The target is a tetratricopeptide repeat protein from an unclassified Novosphingobium.

Target sequence: MNPIEFDQGEDGWRHLASNEGCEREAAELIQKYVQYNENQLDEDIRPLLRWHRGQLLALSGNYAQAIPEMTASKKRASADIDGWNLYVEGTIAFLENDRAALDRAAFDLKALKRPPGYPGGDVDWPPNLSILGMLGKCFGSPYKKAYGGGC

Starting minibinder: MRRSFEEVVEEVERAVEAGDLRELERLALELIYREDGFEIYREAREKFAGSPERQKLVDRLARIVFGYPREI

Here is the predicted structure of the unmutated complex.
């Protein structure tokens, strides 16, 4: 299974994660996939695989293991055109129970200027701002409840 | 081996000219992961500046690259 099919397709880790309570097993599946394909994985694919593993660990309640995975998903500043690093920082702040850092990340993300040529219309700007808003609204709840909006 | 910026722009250009929506979707998913994905989109859109209809096809690609959450 190629890495994009594995990460985005219904037959990859998302199939296992669709079952409630299987988040840790899906995180293990990502780790095993990376291990089996270590010599063939493009470096460009790895940050989002780390992010998805981090989210699954956070959904399972394992914040201590989630945070290093989420940190590893960060982009170089020159590649971060739509505030990905601020979204990651805000999410980590939520997992660390740091309201001030979450609010700062959300504020900075909201203030981010749209780069020239970034798509308009019904493409949201900036991406993931609504997710940090939901984490702020649900602050104090487990990530599993806050991320799904069910606080 | 990773395809160059220019090679991927050419692939997007060919898919747009053929009206190949399946290939455009495949390319869009790849662009999510590439560090230069925004620049590839912008270059392809500029190449079709004289064709609003073809720019609409490039913008369908943008919906996937920039509109999908990078999460669960």

Every complex structure here is a prediction, and every effect on binding is computed from those structures rather than measured.

Q: What happens with binder mutations L29->F, Y33->H, F66->D and R70->Y? On the target, L29 grazes I4, while Y33 lies against I4, D7, Q8, I45 and L48 and hydrogen-bonds to D7 and Q8. F66 covers target Y118 and P119, and R70 contacts L48 and, through its backbone, H52.

A: The variant greatly underperforms in silico, with no reliable binding arrangement. Shrinking Y33 and putting a charge in place of F66 are both plausible causes.

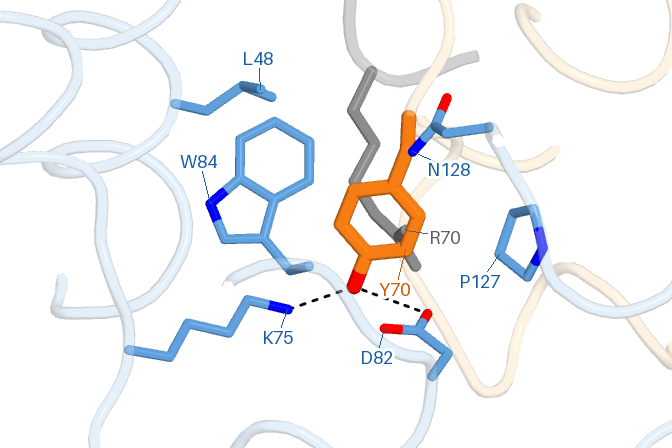
R70->Y near target L48, D82 and W84, with the old side chain gray, the new one orange and target residues blue. Only one of the repeated predictions is pictured each time, with dashes for its possible hydrogen bonds; the text follows the consensus of the predictions, so the two can differ.

Q: How do F38->L and R63->K fare? F38 rests on target I81, P115, G117 and Y118, and R63 forms a salt bridge with target D122.

A: Predicted affinity is higher, and this becomes the working design. L38 keeps target I81 and Y118, while K63 retains the salt bridge and also packs against D122. A smaller hydrophobic side chain may suffice at 38, though neither mutation can be credited alone.

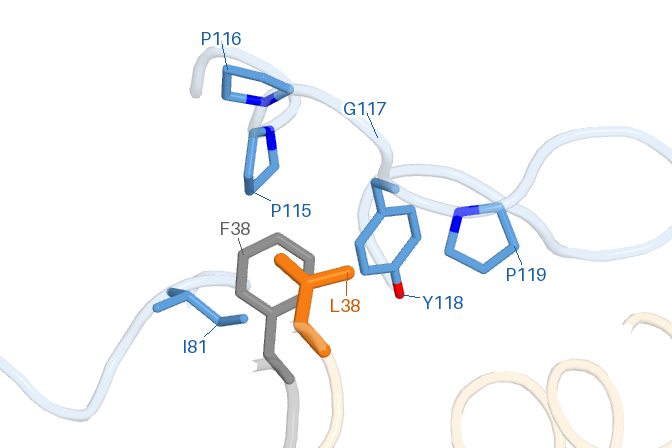
F38->L beside target I81, P115, G117 and Y118.

Q: What about E30->N, I32->V, Y33->F and K63->R? E30 leans on target I4, I32 brushes target Q8 and L48, Y33 bonds to target D7 and Q8, and K63 pairs with target D122.

A: These are predicted to impair binding severely. R63 keeps the salt bridge, but N30 moves to target D42, the V32 backbone bonds to K75, and F33 lies against P47, L48, K75 and W84. Phenylalanine lacks tyrosine's hydroxyl, which may help hold this helix in place.

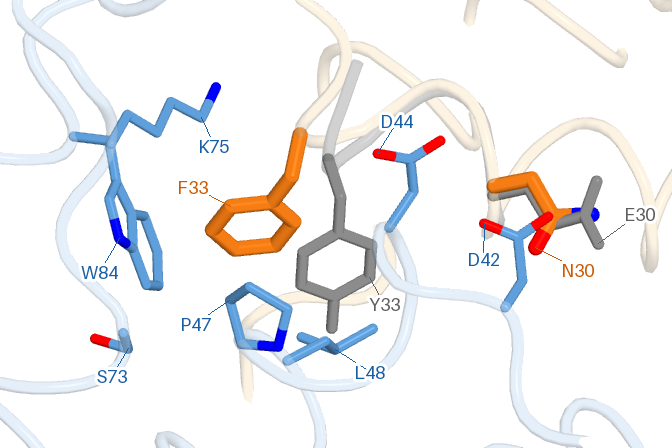
Y33->F and E30->N near target D42, P47, L48, K75 and W84, with the old binder overlaid on the new pose.

Q: Does the working design benefit from E30->L and D59->G? E30 touches target I4, whereas D59 has no lasting target contact.

A: Predicted affinity is lower. L30 sits against target D42, binder L29 takes over I4, and Y33 loses both I4 and its hydrogen bond to D7. Leucine looks a natural partner for isoleucine, but it seems to disturb the helix's placement. G59 makes no contact, though glycine could weaken its own helix.

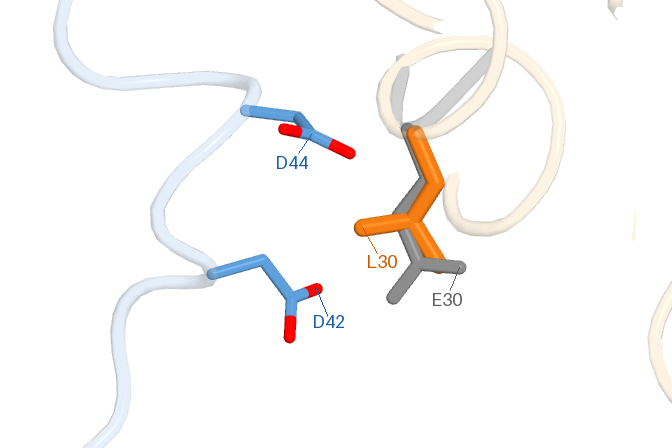
E30->L near target D42 and D44, with the old binder overlaid on the new pose.

Q: Suppose E30->L comes with E71->Q? Besides the contact between E30 and target I4, this affects E71, which hydrogen-bonds to target Y87 and Y147 and touches I131.

A: The pair is predicted to destabilize the complex greatly. Q71 keeps target I131 and Y147, loses Y87, and bonds to N128 and, by its backbone, R14. L30 again moves to target D42 as Y33 loses I4 and the D7 bond, a recurrence that casts suspicion on L30.

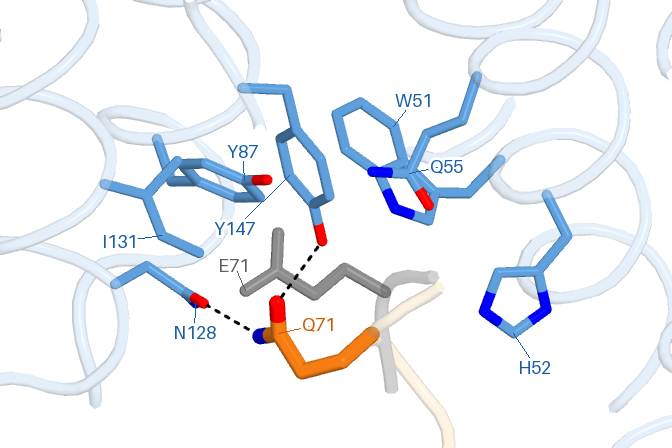
E71->Q among target Y87, N128, I131 and Y147.

Q: What follows from R34->M, E35->F, Y68->W and E71->Y? R34 skims target D44, and Y68 has no stable partner. E35 forms a salt bridge with target R76 and touches A79, but sits near the like-charged D44. E71 bonds to target Y87 and Y147.

A: Predicted affinity falls sharply. F35 keeps only target A79, Y71 makes just a backbone bond to R14, and M34 and W68 merely graze the target. The added bulk apparently cannot replace the lost polar interactions.

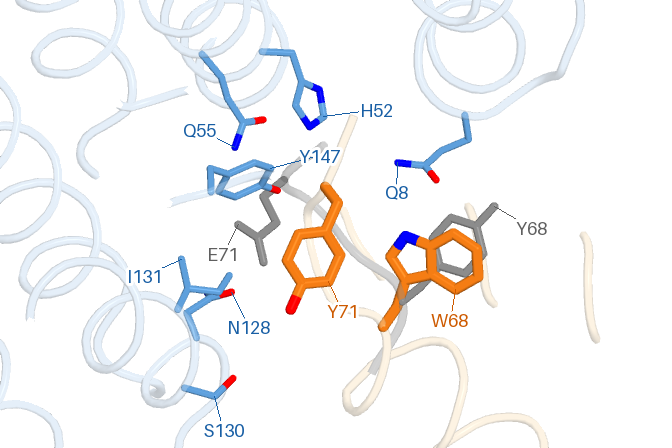
E71->Y and Y68->W near target Q8, N128, I131 and Y147.

Q: How does the complex respond to E30->K and Y41->W? E30 contacts target I4, and Y41 rests on target P119.

A: The variant underperforms badly in silico and yields no trustworthy pose. Either the charge reversal at 30 or a ring too large for the space beside target P119 could be responsible.

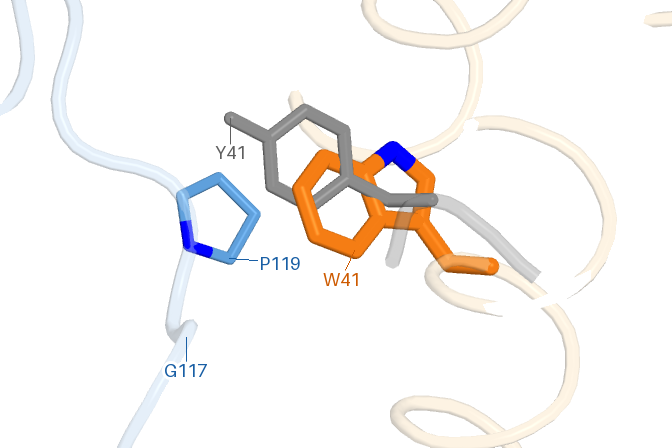
Y41->W beside target G117 and P119.

Q: And E30->L together with E35->D? E30 lies on target I4, while E35 reaches target R76 and A79, close to D44.

A: The combination is predicted to impair binding heavily. D35 preserves the salt bridge to target R76 and hydrogen-bonds to S78. However, L30 turns to target D42, and Y33 again loses I4 and D7. That familiar displacement seems a likelier cause than the shorter acid.

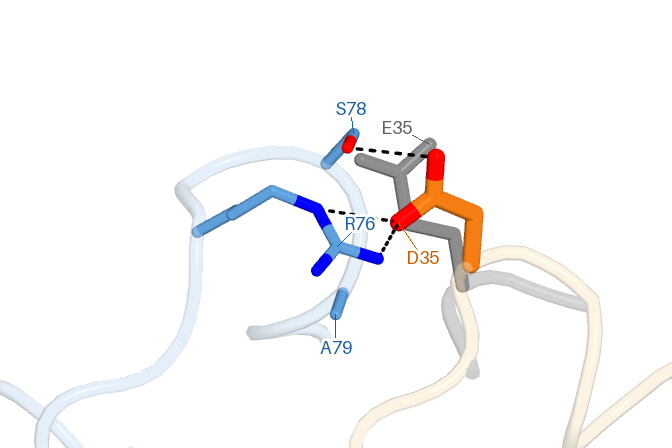
E35->D near target R76, S78 and A79, with the old binder overlaid on the new pose.

Q: What do R2->H, Y33->T, Y41->R and I72->L do? R2 pairs with target D44, Y33 spans target I4 to L48, and Y41 covers target P119. I72 nestles against target W13, Q55 and L56, with a backbone bond to Y147.

A: Predicted affinity is far lower, and the binder's position is uncertain. Removing aromatic rings from two separate patches probably costs too much packing, although the other mutations may contribute.

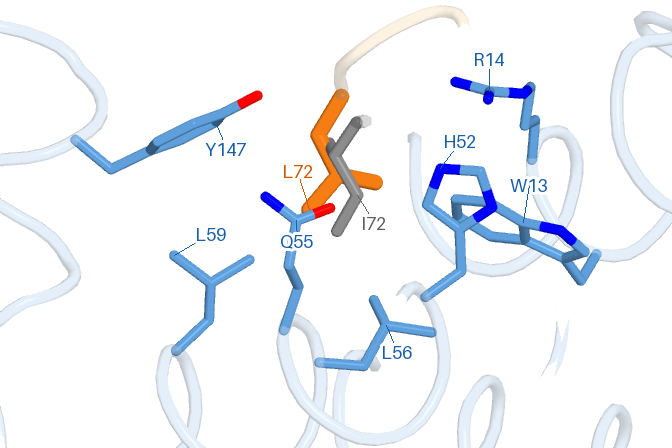
I72->L among target W13, Q55, L56 and Y147.

Q: Where do E35->D, K63->E, R70->E and I72->A lead? E35, K63 and R70 form salt bridges with target R76, D122 and D82, respectively, and I72 packs against target W13, Q55 and L56.

A: They are predicted to destabilize the complex severely, and no credible pose emerges. The new glutamates would face target aspartates, so repulsion is a reasonable guess. Alanine also offers little to fill the space around target W13.

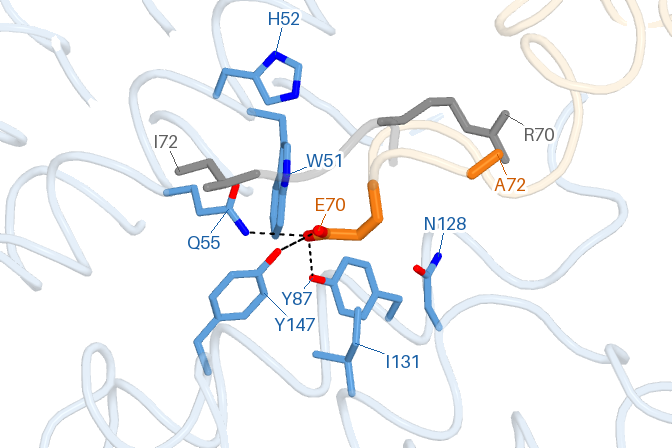
R70->E and I72->A near target H52, Q55, I131 and Y147.

Q: What is the effect of E25->K, R45->K, R70->H and E71->Q? E25 and R45 have no regular target partners. R70 touches target L48 and pairs with D82, while E71 bonds to target Y87 and Y147 and touches I131.

A: This variant outperforms the working design in silico and replaces it, with all four mutations carried forward. H70 gives up the salt bridge but packs against target L48, H52 and W84. Q71 keeps target I131 and makes a backbone bond to R14, while both lysines stay clear. A compact ring may suit the aromatic surroundings of position 70, though its effect is not isolated. E71->Q is evidently tolerated in this setting.

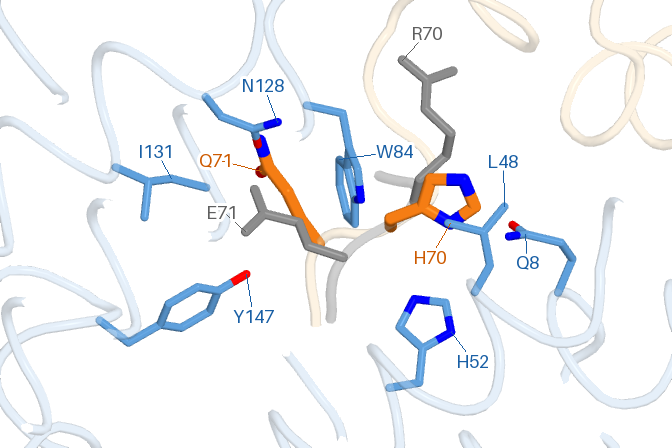
R70->H and E71->Q among target L48, H52, W84 and I131.

Q: How about Y33->F, L38->Q, R42->A and H70->R? Y33 bonds to target D7 and Q8, and L38 contacts target I81 and Y118. R42 bonds to the backbone of target P116 and touches G117, while H70 meets target L48, H52 and W84.

A: Predicted affinity drops steeply, with no dependable model of the complex. The mutations remove hydrogen-bonding groups at 33 and 42, a hydrophobic side chain at 38 and the ring at 70, so the damage may be shared.

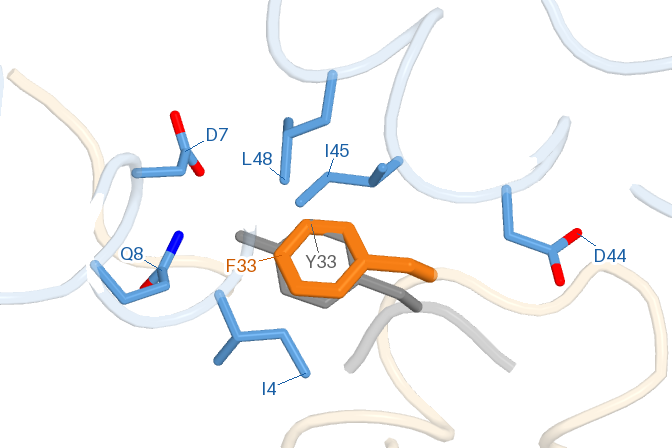
Y33->F beside target I4, D7, Q8, I45 and L48.

Q: What comes of pairing E30->L with I72->L? E30 touches target I4, and I72 sits against target W13, Q55, L56 and L59.

A: In silico, the variant underperforms by a wide margin. L72 keeps most of those neighbors, exchanging target L56 for packing on Y147. L30 moves to target D42, and Y33 loses its bonds to both D7 and Q8. The disruption around L30 looks the more probable cause.

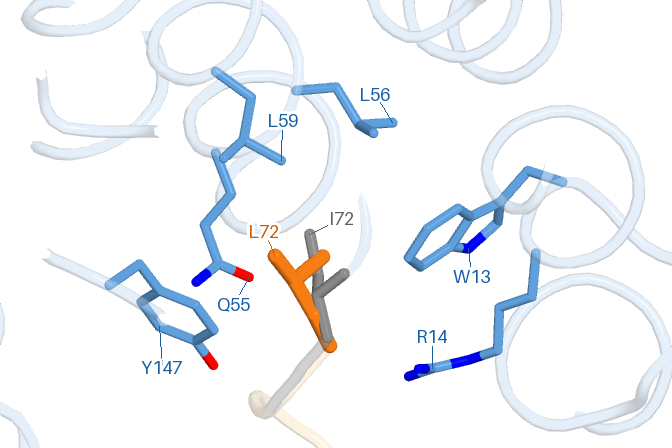
I72->L among target W13, Q55, L56, L59 and Y147.

Q: What do E30->F, Y41->V, R42->Q and A62->Y bring? E30 contacts target I4, Y41 and A62 both rest on target P119, and R42 engages target P116 and G117.

A: They are predicted to impair binding greatly, leaving the pose unresolved. Swapping the large and small side chains around target P119 may spoil the fit, and position 30 is also suspect.

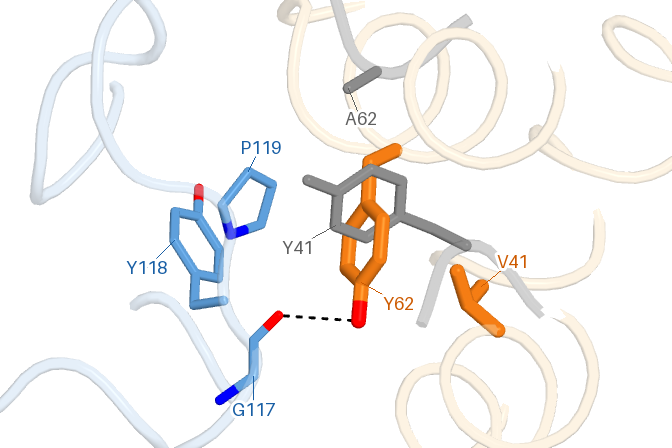
A62->Y and Y41->V beside target G117, Y118 and P119.

Q: How do L38->F and F66->R compare with the working design? L38 touches target I81 and Y118, and F66 lies over target Y118 and P119.

A: Predicted affinity is much lower. F38 spreads over target I81, P115, G117, Y118 and P119, and R66 still touches Y118 and P119, but H70 loses its packing on target H52. Wider contact does not guarantee a better fit, and a charged arginine is probably a poor substitute for a ring on this patch.

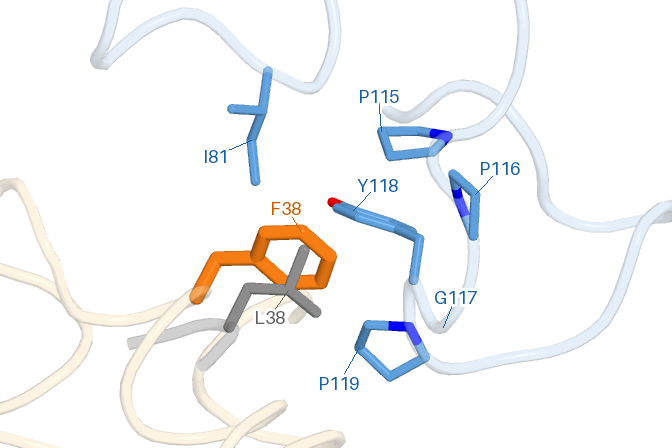
L38->F near target I81, P115, G117, Y118 and P119.

Q: What if the mutations are E30->D and E35->L? E30 packs on target I4, and E35 pairs with target R76 and touches A79, near D44.

A: The complex is predicted to be strongly destabilized. The shorter D30 hardly reaches target I4, and L35 keeps only A79. Relieving repulsion from target D44 seems insufficient to offset the lost salt bridge and packing.

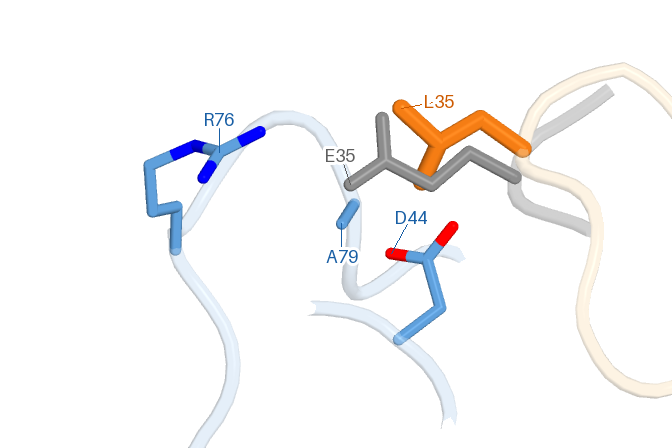
E35->L near target D44, R76 and A79.

Q: What results from I32->H and Y33->M? I32 touches target Q8, while Y33 bonds to target D7 and Q8 and packs against I4, I45 and L48.

A: The variant falls far short in silico, with no convincing pose. Methionine is hydrophobic but has neither tyrosine's ring nor its hydroxyl, which may explain the loss, although H32 could share the blame.

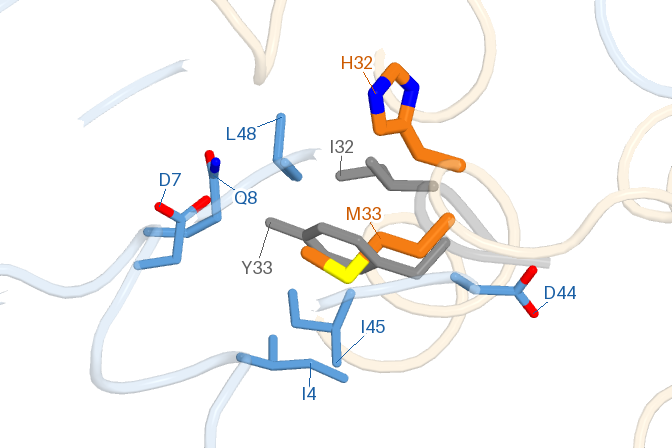
Y33->M and I32->H near target I4, D7, Q8, I45 and L48.

Q: How does the binder fare with R2->K, I32->M, Y33->W and F66->L? R2 grazes target D42, I32 touches target Q8, Y33 bonds to target D7 and Q8, and F66 covers target Y118 and P119.

A: Predicted affinity is far lower, and the binder shifts. W33 moves to target D44, P47, L48, K75 and W84, the M32 backbone bonds to K75, and L66 meets Y118, V123, W125 and P127. K2 has no steady partner, and E30 leaves target I4 for the like-charged D44. Tryptophan, like phenylalanine, seems unable to hold tyrosine's place.

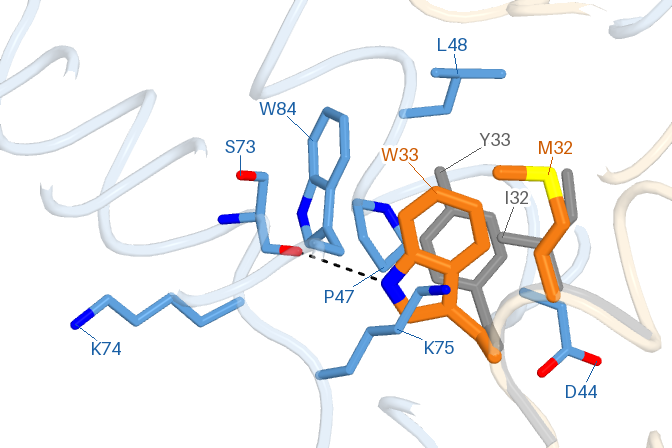
Y33->W and I32->M near target D44, P47, L48, K75 and W84, with the old binder overlaid on the new pose.

The best design overall carries E25->K, F38->L, R45->K, R63->K, R70->H and E71->Q. It greatly outperforms the starting binder in silico, and its interface is predicted with confidence.

Final sequence: MRRSFEEVVEEVERAVEAGDLRELKRLALELIYREDGLEIYREAKEKFAGSPERQKLVDRLAKIVFGYPHQI

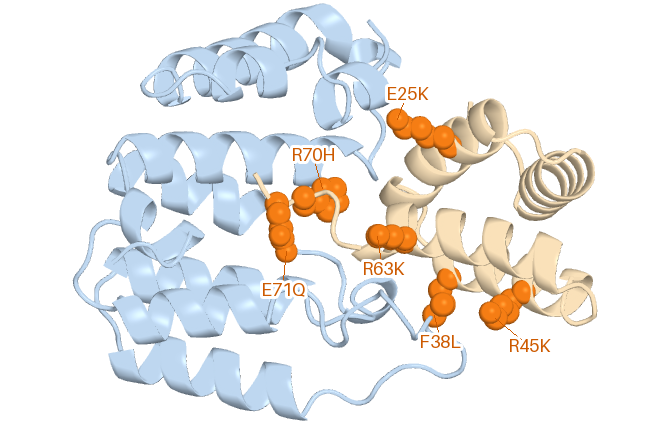
The whole final complex, with the target pale blue, the binder pale orange and side chains that differ from the start as orange spheres.

For this target, the predictions favor tyrosine at binder position 33, packing against target I4, I45 and L48 while hydrogen-bonding to D7 and Q8, with glutamate at 30 beside target I4. Every variant that changes either position underperforms, though always alongside other mutations.

On the target stretch from P116 to P119, they favor aromatic Y41 and F66, a small A62 and R42 as a hydrogen-bond donor, with L38 bridging target I81 and Y118. An acid at 35 pairs with target R76. In the binder's tail, the preferred combination is H70 against target L48, H52 and W84, Q71 on I131, and hydrophobic I72 among W13, Q55, L56 and L59.

The predictions argue against leucine at 30, replacing Y33 even with another aromatic, losing the acid at 35, putting a charge at 66, and placing acids opposite target D82 and D122.